# Side-chain preferences of a nanobody against a Leptospiraceae PLU-1-like domain protein

Target, a PLU-1-like domain protein (possibly a single domain): MELPELETYFQTLTDLTDAIAVVNSPYESDFDFDIRQLEQYFADITSRPWETSDRDYFNLFSSHFTFHTKIVEEIIHEARRVLMPERRTYVKRLVAYHKHAEEWFAELQKKRRQFSQKDMVTA

Starting nanobody: QVQLQESGGGLVQPGGSLRLSCAASGSISSFLVMGWYRQAPGKQRELVAAISSRGDTFYADSVKGRFTISRDNAKNTVYLQMNSLKPEDTAVYYCTALSLRLYRRYWGQGTQVTVSS

The site was mostly helical. A hydrophobic patch of target residues Phe67, Ile71 and Ile75, bordered by Lys70, Glu74 and Glu78, met the nanobody's complementarity-determining regions (CDRs). CDR3 also reached target Asp18, Ala21 and the loop residue Asn24. All structures and outcomes were computed, and none was confirmed experimentally.

Numbering is sequential along each chain and follows no antibody scheme. Substituted residues belong to the binder, and their contact partners to the target. Each variant was built on and compared with the working design, the best sequence up to that point.

## CDR3 and the hydrophobic patch

The first variant combined p.Leu98Phe and p.Tyr103Val in CDR3, where Leu98 had rested on Ala21 and Tyr103 on Asn24. It greatly underperformed the starting design in silico. It could not be placed reliably on the target, so contacts offered no explanation.

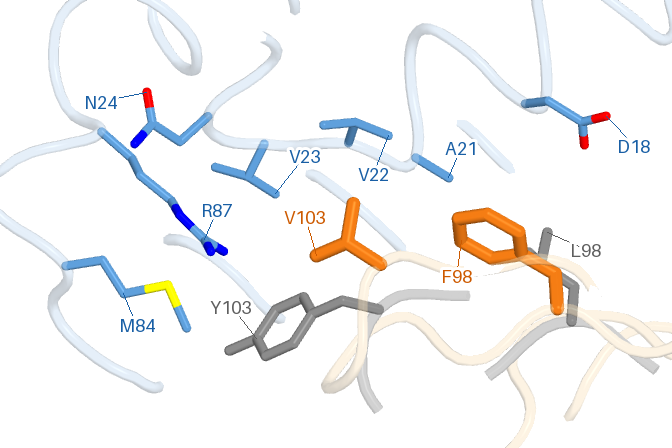
The p.Leu98Phe and p.Tyr103Val substitutions, with old side chains in gray, new ones in orange and target residues, including Ala21 and Asn24, in blue. Dashes in these pictures mark polar contacts in a single prediction; the text follows the consensus of the predictions, so the two can differ.

The pair p.Leu32Arg and p.Phe58Ser altered a CDR1 leucine lying against Ile71, Glu74 and Ile75 and a CDR2 ring against His64 and Phe67. Predicted binding was sharply reduced. The binding geometry became uncertain, plausibly because polar groups covered the hydrophobic patch poorly.

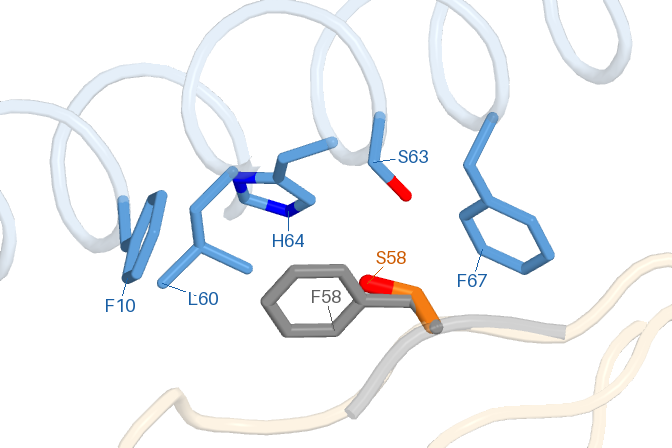
The p.Phe58Ser substitution, overlaid on the working design's pose near target His64 and Phe67.

With p.Arg101Trp and p.Arg105Asn, CDR3 exchanged Arg101, which had no steady partner, and Arg105, which formed a salt bridge with Asp18. This was a poorer predicted binder. No dependable complex emerged, and losing the charge pair may have contributed.

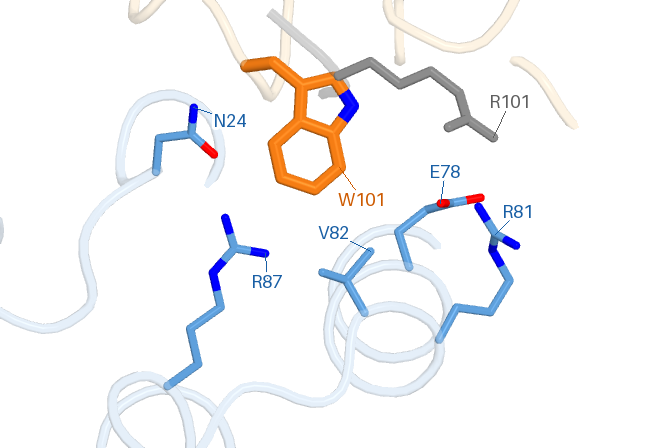
The p.Arg101Trp substitution near target Glu78, Arg81 and Arg87.

## The acidic borders of the patch

In the variant carrying p.Arg54Lys and p.Leu98Ile, the contacts concerned were the CDR2 salt bridge from Arg54 to Glu74 and the packing of Leu98 against Ala21. Predicted binding was essentially unchanged, and the pair was not adopted. Lys54 touched Glu74 without bridging, Ile98 only grazed Asp18 and Ala21, and binder Asp56 lost contact with Phe67. The bridge at position 54 therefore seemed dispensable.

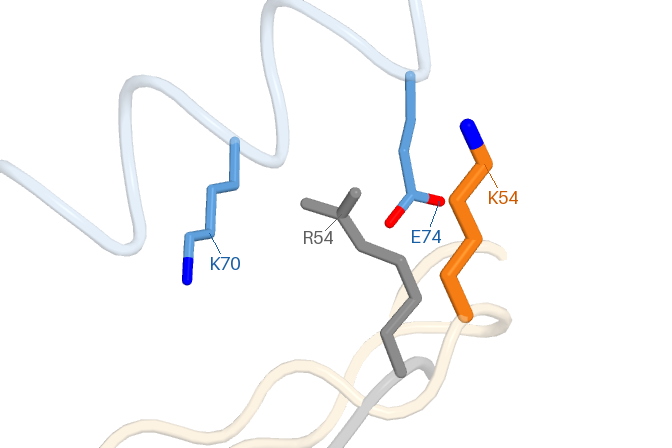
The p.Arg54Lys substitution beside target Lys70 and Glu74.

Next, p.Ser53Arg replaced a CDR2 serine that brushed Glu74, while p.Arg105Glu reversed the charge facing Asp18. Together they were predicted to diminish binding severely. The model gave no trustworthy arrangement, although repulsion between binder Glu105 and target Asp18 was a plausible factor.

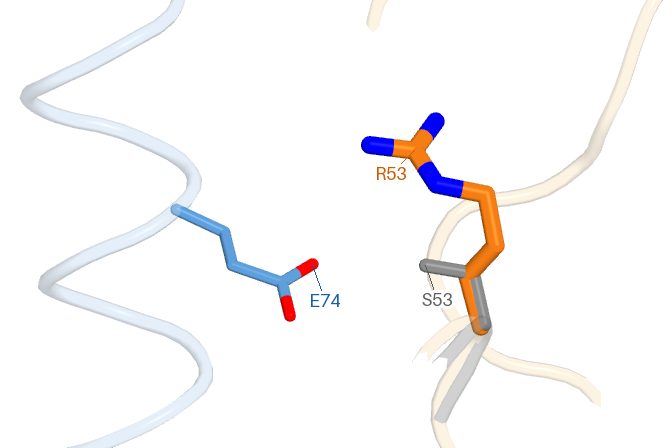
The p.Ser53Arg substitution, overlaid on the working design's pose near target Glu74.

Two tyrosines entered through p.Leu32Tyr and p.Arg101Tyr, replacing the leucine on Ile71, Glu74 and Ile75 and the unpartnered arginine. The result was a far poorer predicted binder. Its position was unresolved; a ring at 32 may have been too bulky for the helix surface.

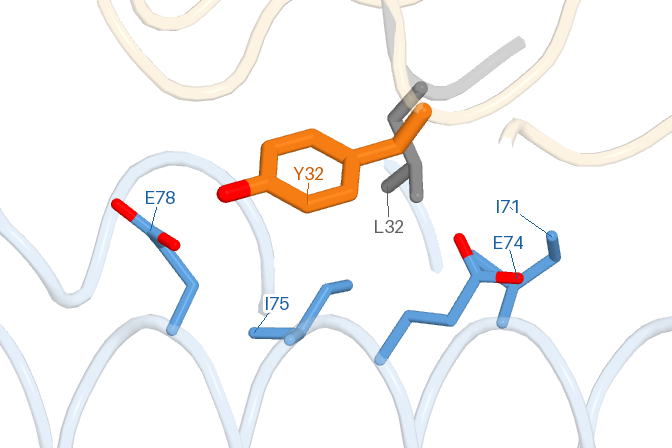
The p.Leu32Tyr substitution beside target Ile71, Glu74 and Ile75.

## Around target Phe67 and Asn24

The substitutions p.Ala50Tyr and p.Tyr103Trp enlarged a CDR2 residue touching Phe67 and the CDR3 residue touching Asn24. In silico, the variant underperformed by a wide margin. No reliable placement was found, perhaps because one or both rings crowded the interface.

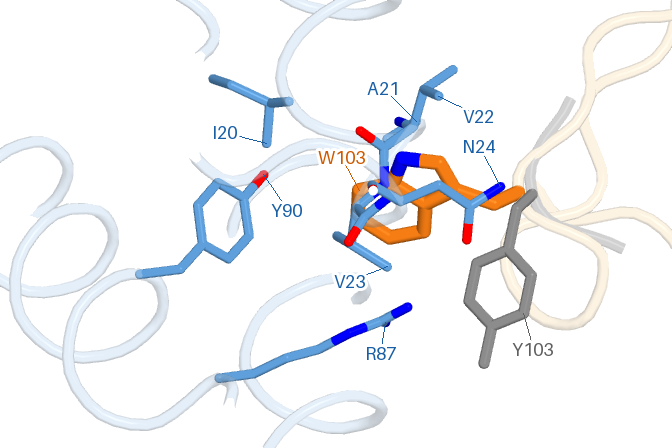
The p.Tyr103Trp substitution, overlaid on the working design's pose near target Asn24 and Arg87.

Another variant joined p.Phe58Thr, at the contact with His64 and Phe67, to p.Arg101Pro, where there was no lasting contact. Predicted binding was greatly reduced, and the complex was ill defined. A second setback on removing Phe58 suggested that its ring mattered, though proline could also have distorted CDR3.

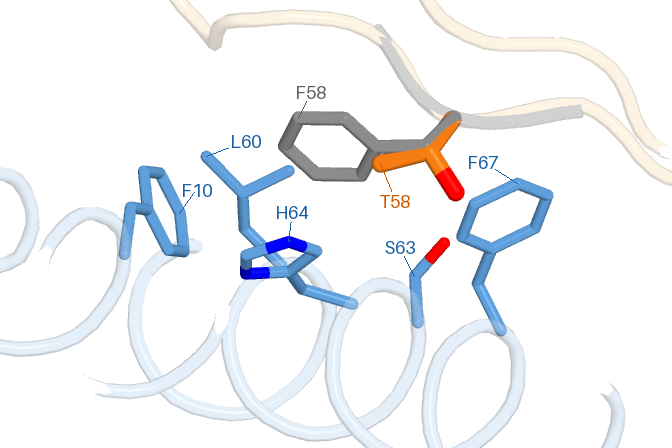
The p.Phe58Thr substitution, overlaid on the working design's pose near target Leu60, His64 and Phe67.

The pair p.Ser52Asn and p.Leu98Phe changed a CDR2 serine against Phe67 and the leucine against Ala21. It was predicted to diminish binding markedly. Without a credible complex the cause remained open, but space around position 52 may have been tight.

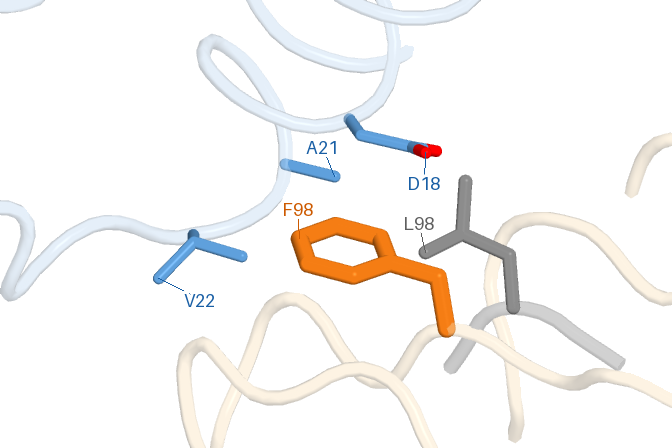
The p.Leu98Phe substitution near target Asp18, Ala21 and Val22.

In CDR2, p.Tyr59Phe altered a residue that skimmed Leu60, and p.Tyr103Trp accompanied it at the Asn24 contact. This variant underperformed in silico. Phe59 had no steady partner, Trp103 lay against Ala21, Val23 and Arg87, and binder Asp56 no longer touched Phe67. The new tryptophan contacts apparently did not offset what was lost.

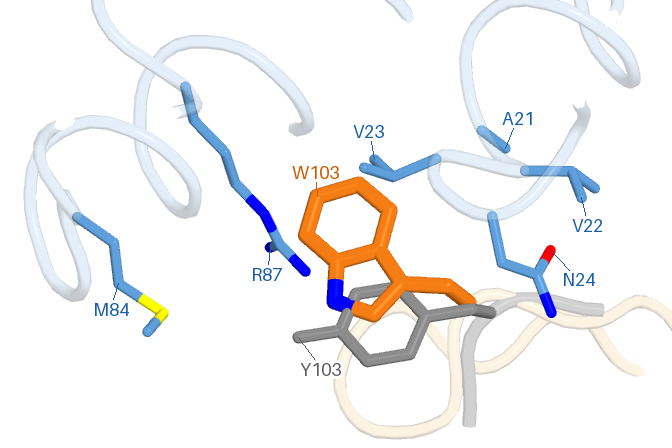
The p.Tyr103Trp substitution among target Ala21, Val23 and Arg87.

Within CDR3, p.Leu100Ile changed the residue spanning Ala21, Ile75 and Glu78, and p.Tyr103Arg the one against Asn24. The variant roughly matched the working design in silico and was not retained. Ile100 kept only Ile75 and Glu78, while Arg103 touched Val22 and hydrogen-bonded to Asn24. Binder Asp56 lost its salt bridge with Lys70, so gains and losses may have cancelled.

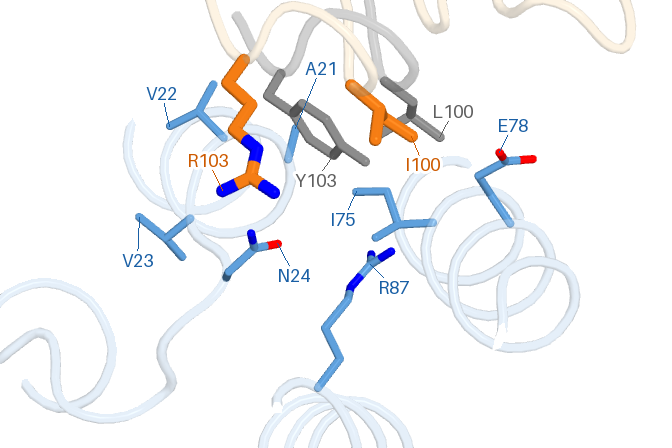
The p.Leu100Ile and p.Tyr103Arg substitutions with target Val22, Asn24, Ile75 and Glu78.

## The salt bridges and the CDR3 edge

The combination of p.Asp56Asn and p.Leu98Ala neutralized the CDR2 aspartate that touched Phe67 and paired with Lys70, and shortened the leucine on Ala21. It gave a much poorer predicted binder with no settled orientation. Since the Lys70 bridge had just been lost without net cost, reduced packing at 98 was a reasonable but unproven suspect.

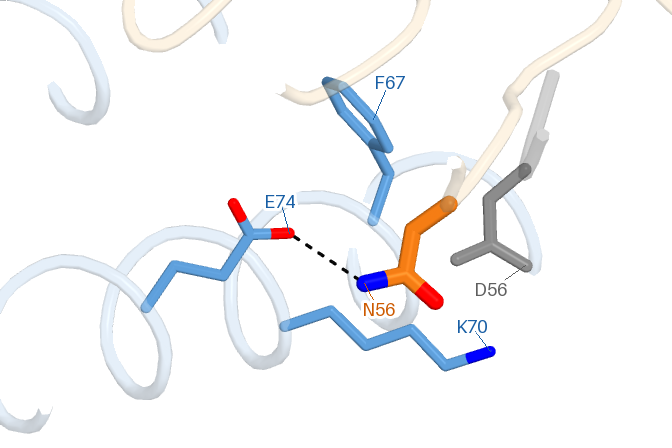
The p.Asp56Asn substitution near target Phe67, Lys70 and Glu74.

With p.Tyr103Trp and p.Arg105Phe, both the Asn24 contact and the Asp18 salt bridge were altered. Predicted binding fell steeply. The complex could not be modelled with confidence, and the repeated losses on replacing Arg105 suggested that Asp18 favored a positive partner.

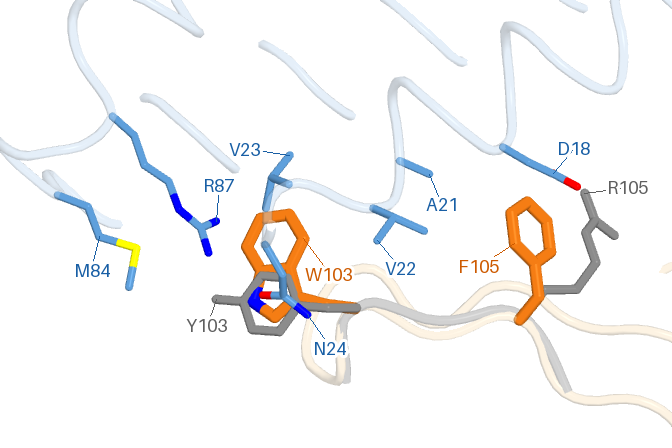
The p.Tyr103Trp and p.Arg105Phe substitutions, overlaid on the working design's pose near target Asp18 and Asn24.

The substitution p.Arg54His, at the bridge to Glu74, was then paired with p.Tyr103Trp, at the contact with Asn24. The variant heavily underperformed in silico. Its placement was doubtful; the shorter, mostly neutral histidine, the bulky tryptophan or both could have been responsible.

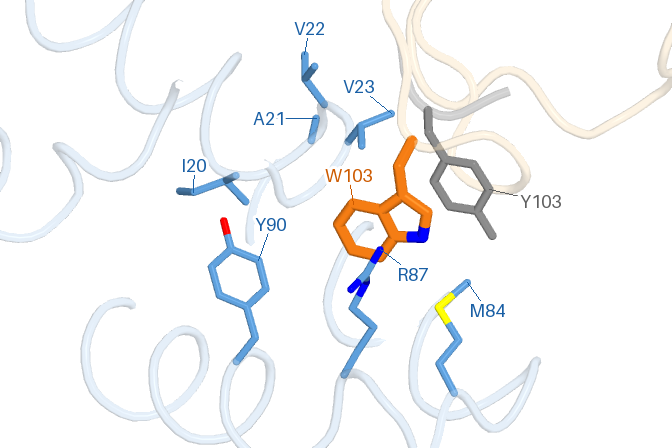
The p.Tyr103Trp substitution near target Val23, Met84 and Arg87.

## CDR1 and the target loop

In CDR1, p.Met34Val changed a residue with no stable target contact, while p.Tyr103Val removed the ring beside Asn24. Predicted binding was strongly reduced, with no convincing binding mode. Valine may have been too short to reach the target loop, or the change at 34, usually a buried position, may have disturbed CDR1.

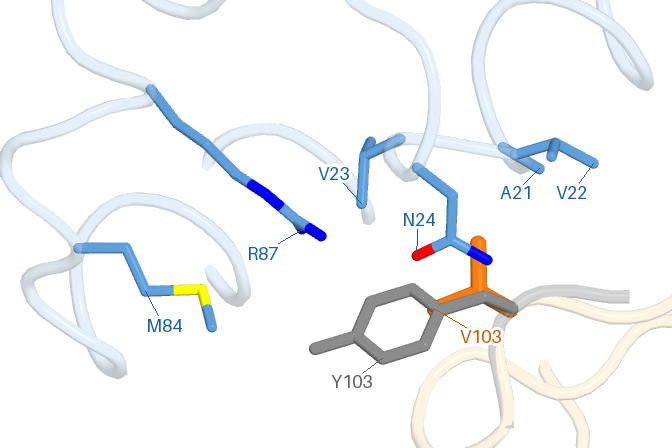
The p.Tyr103Val substitution, overlaid on the working design's pose near target Val22 and Asn24.

The pair p.Leu32Ile and p.Tyr103Lys replaced the leucine on Ile71, Glu74 and Ile75 and the tyrosine on Asn24. It outperformed the starting sequence in silico and became the working design. Ile32 kept the same partners, whereas Lys103 only brushed Ala21, Val22 and Val23. These contacts did not explain the gain, although a flexible cation may have suited this acidic target.

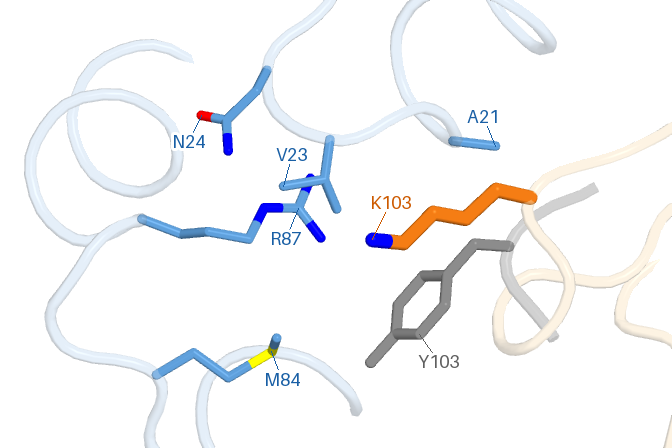
The p.Tyr103Lys substitution near target Ala21, Val23 and Asn24.

## Packing at target Phe67 and Ala21

On that background, p.Ala50Leu and p.Leu98Phe enlarged the residues touching Phe67 and Ala21, respectively. They were predicted to boost binding, and both were carried forward. Leu50 stayed against Phe67, and Phe98 covered Asp18 as well as Ala21. Binder framework residue Leu47 gained contact with Phe10 and a backbone hydrogen bond to Glu7, while binder Val33 lost Ile71. Fuller packing may have helped. Because Phe98 had also appeared in two much poorer predicted binders, either its effect depended on context or its earlier companions had caused those losses.

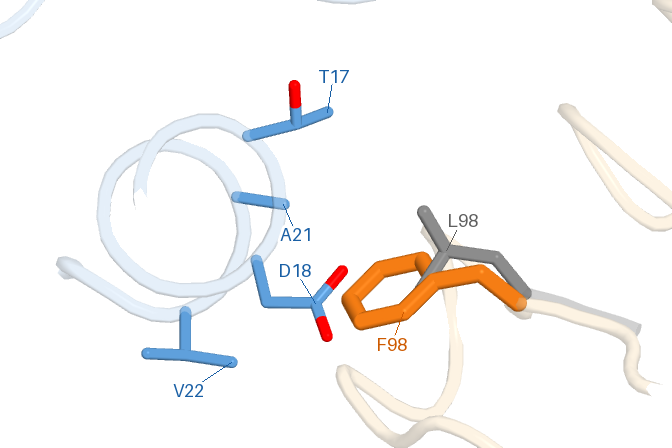
The p.Leu98Phe substitution beside target Thr17, Asp18 and Ala21.

## The interface as a whole

The best design carried p.Leu32Ile, p.Ala50Leu, p.Leu98Phe and p.Tyr103Lys. It was a far better predicted binder than the starting nanobody, with a confidently modelled interface.

Final sequence: QVQLQESGGGLVQPGGSLRLSCAASGSISSFIVMGWYRQAPGKQRELVALISSRGDTFYADSVKGRFTISRDNAKNTVYLQMNSLKPEDTAVYYCTAFSLRLKRRYWGQGTQVTVSS

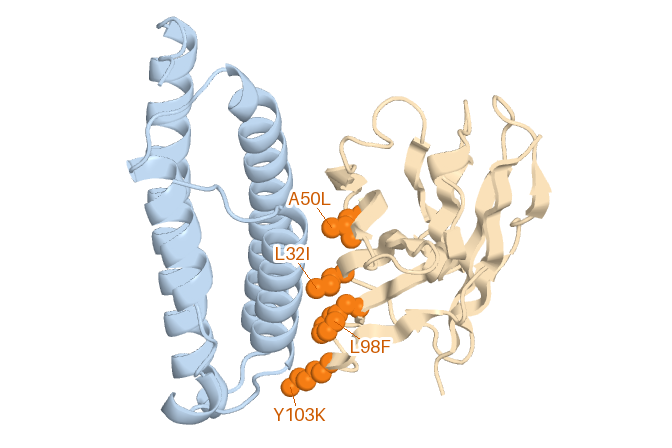
The final complex, with the target in pale blue, the binder in pale orange and the substituted side chains as orange spheres.

Because substitutions always came in pairs, preferences at single positions remained inferences. The predictions favored hydrophobic cover of the target's helical patch: binder Val33, Leu50 and an aromatic Phe58 around target Phe67, with aliphatic Ile32 and Leu100 beside target Ile75. In the final model, the small binder residues Ser52 and Ser53 hydrogen-bonded to target Glu74, and position 54 had appeared to tolerate either arginine or lysine.

In CDR3, the predictions favored a substantial hydrophobic residue at 98 against target Ala21, and Arg105 paired with target Asp18. Position 103 suited a long, flexible cation, with Lys103 ultimately touching target Val22 and hydrogen-bonding to Asn24, despite the like charge of target Arg87 nearby.

The predictions disfavored variants with arginine or tyrosine at binder position 32, small polar residues at 58, valine or tryptophan at 103, or no positive charge at 105.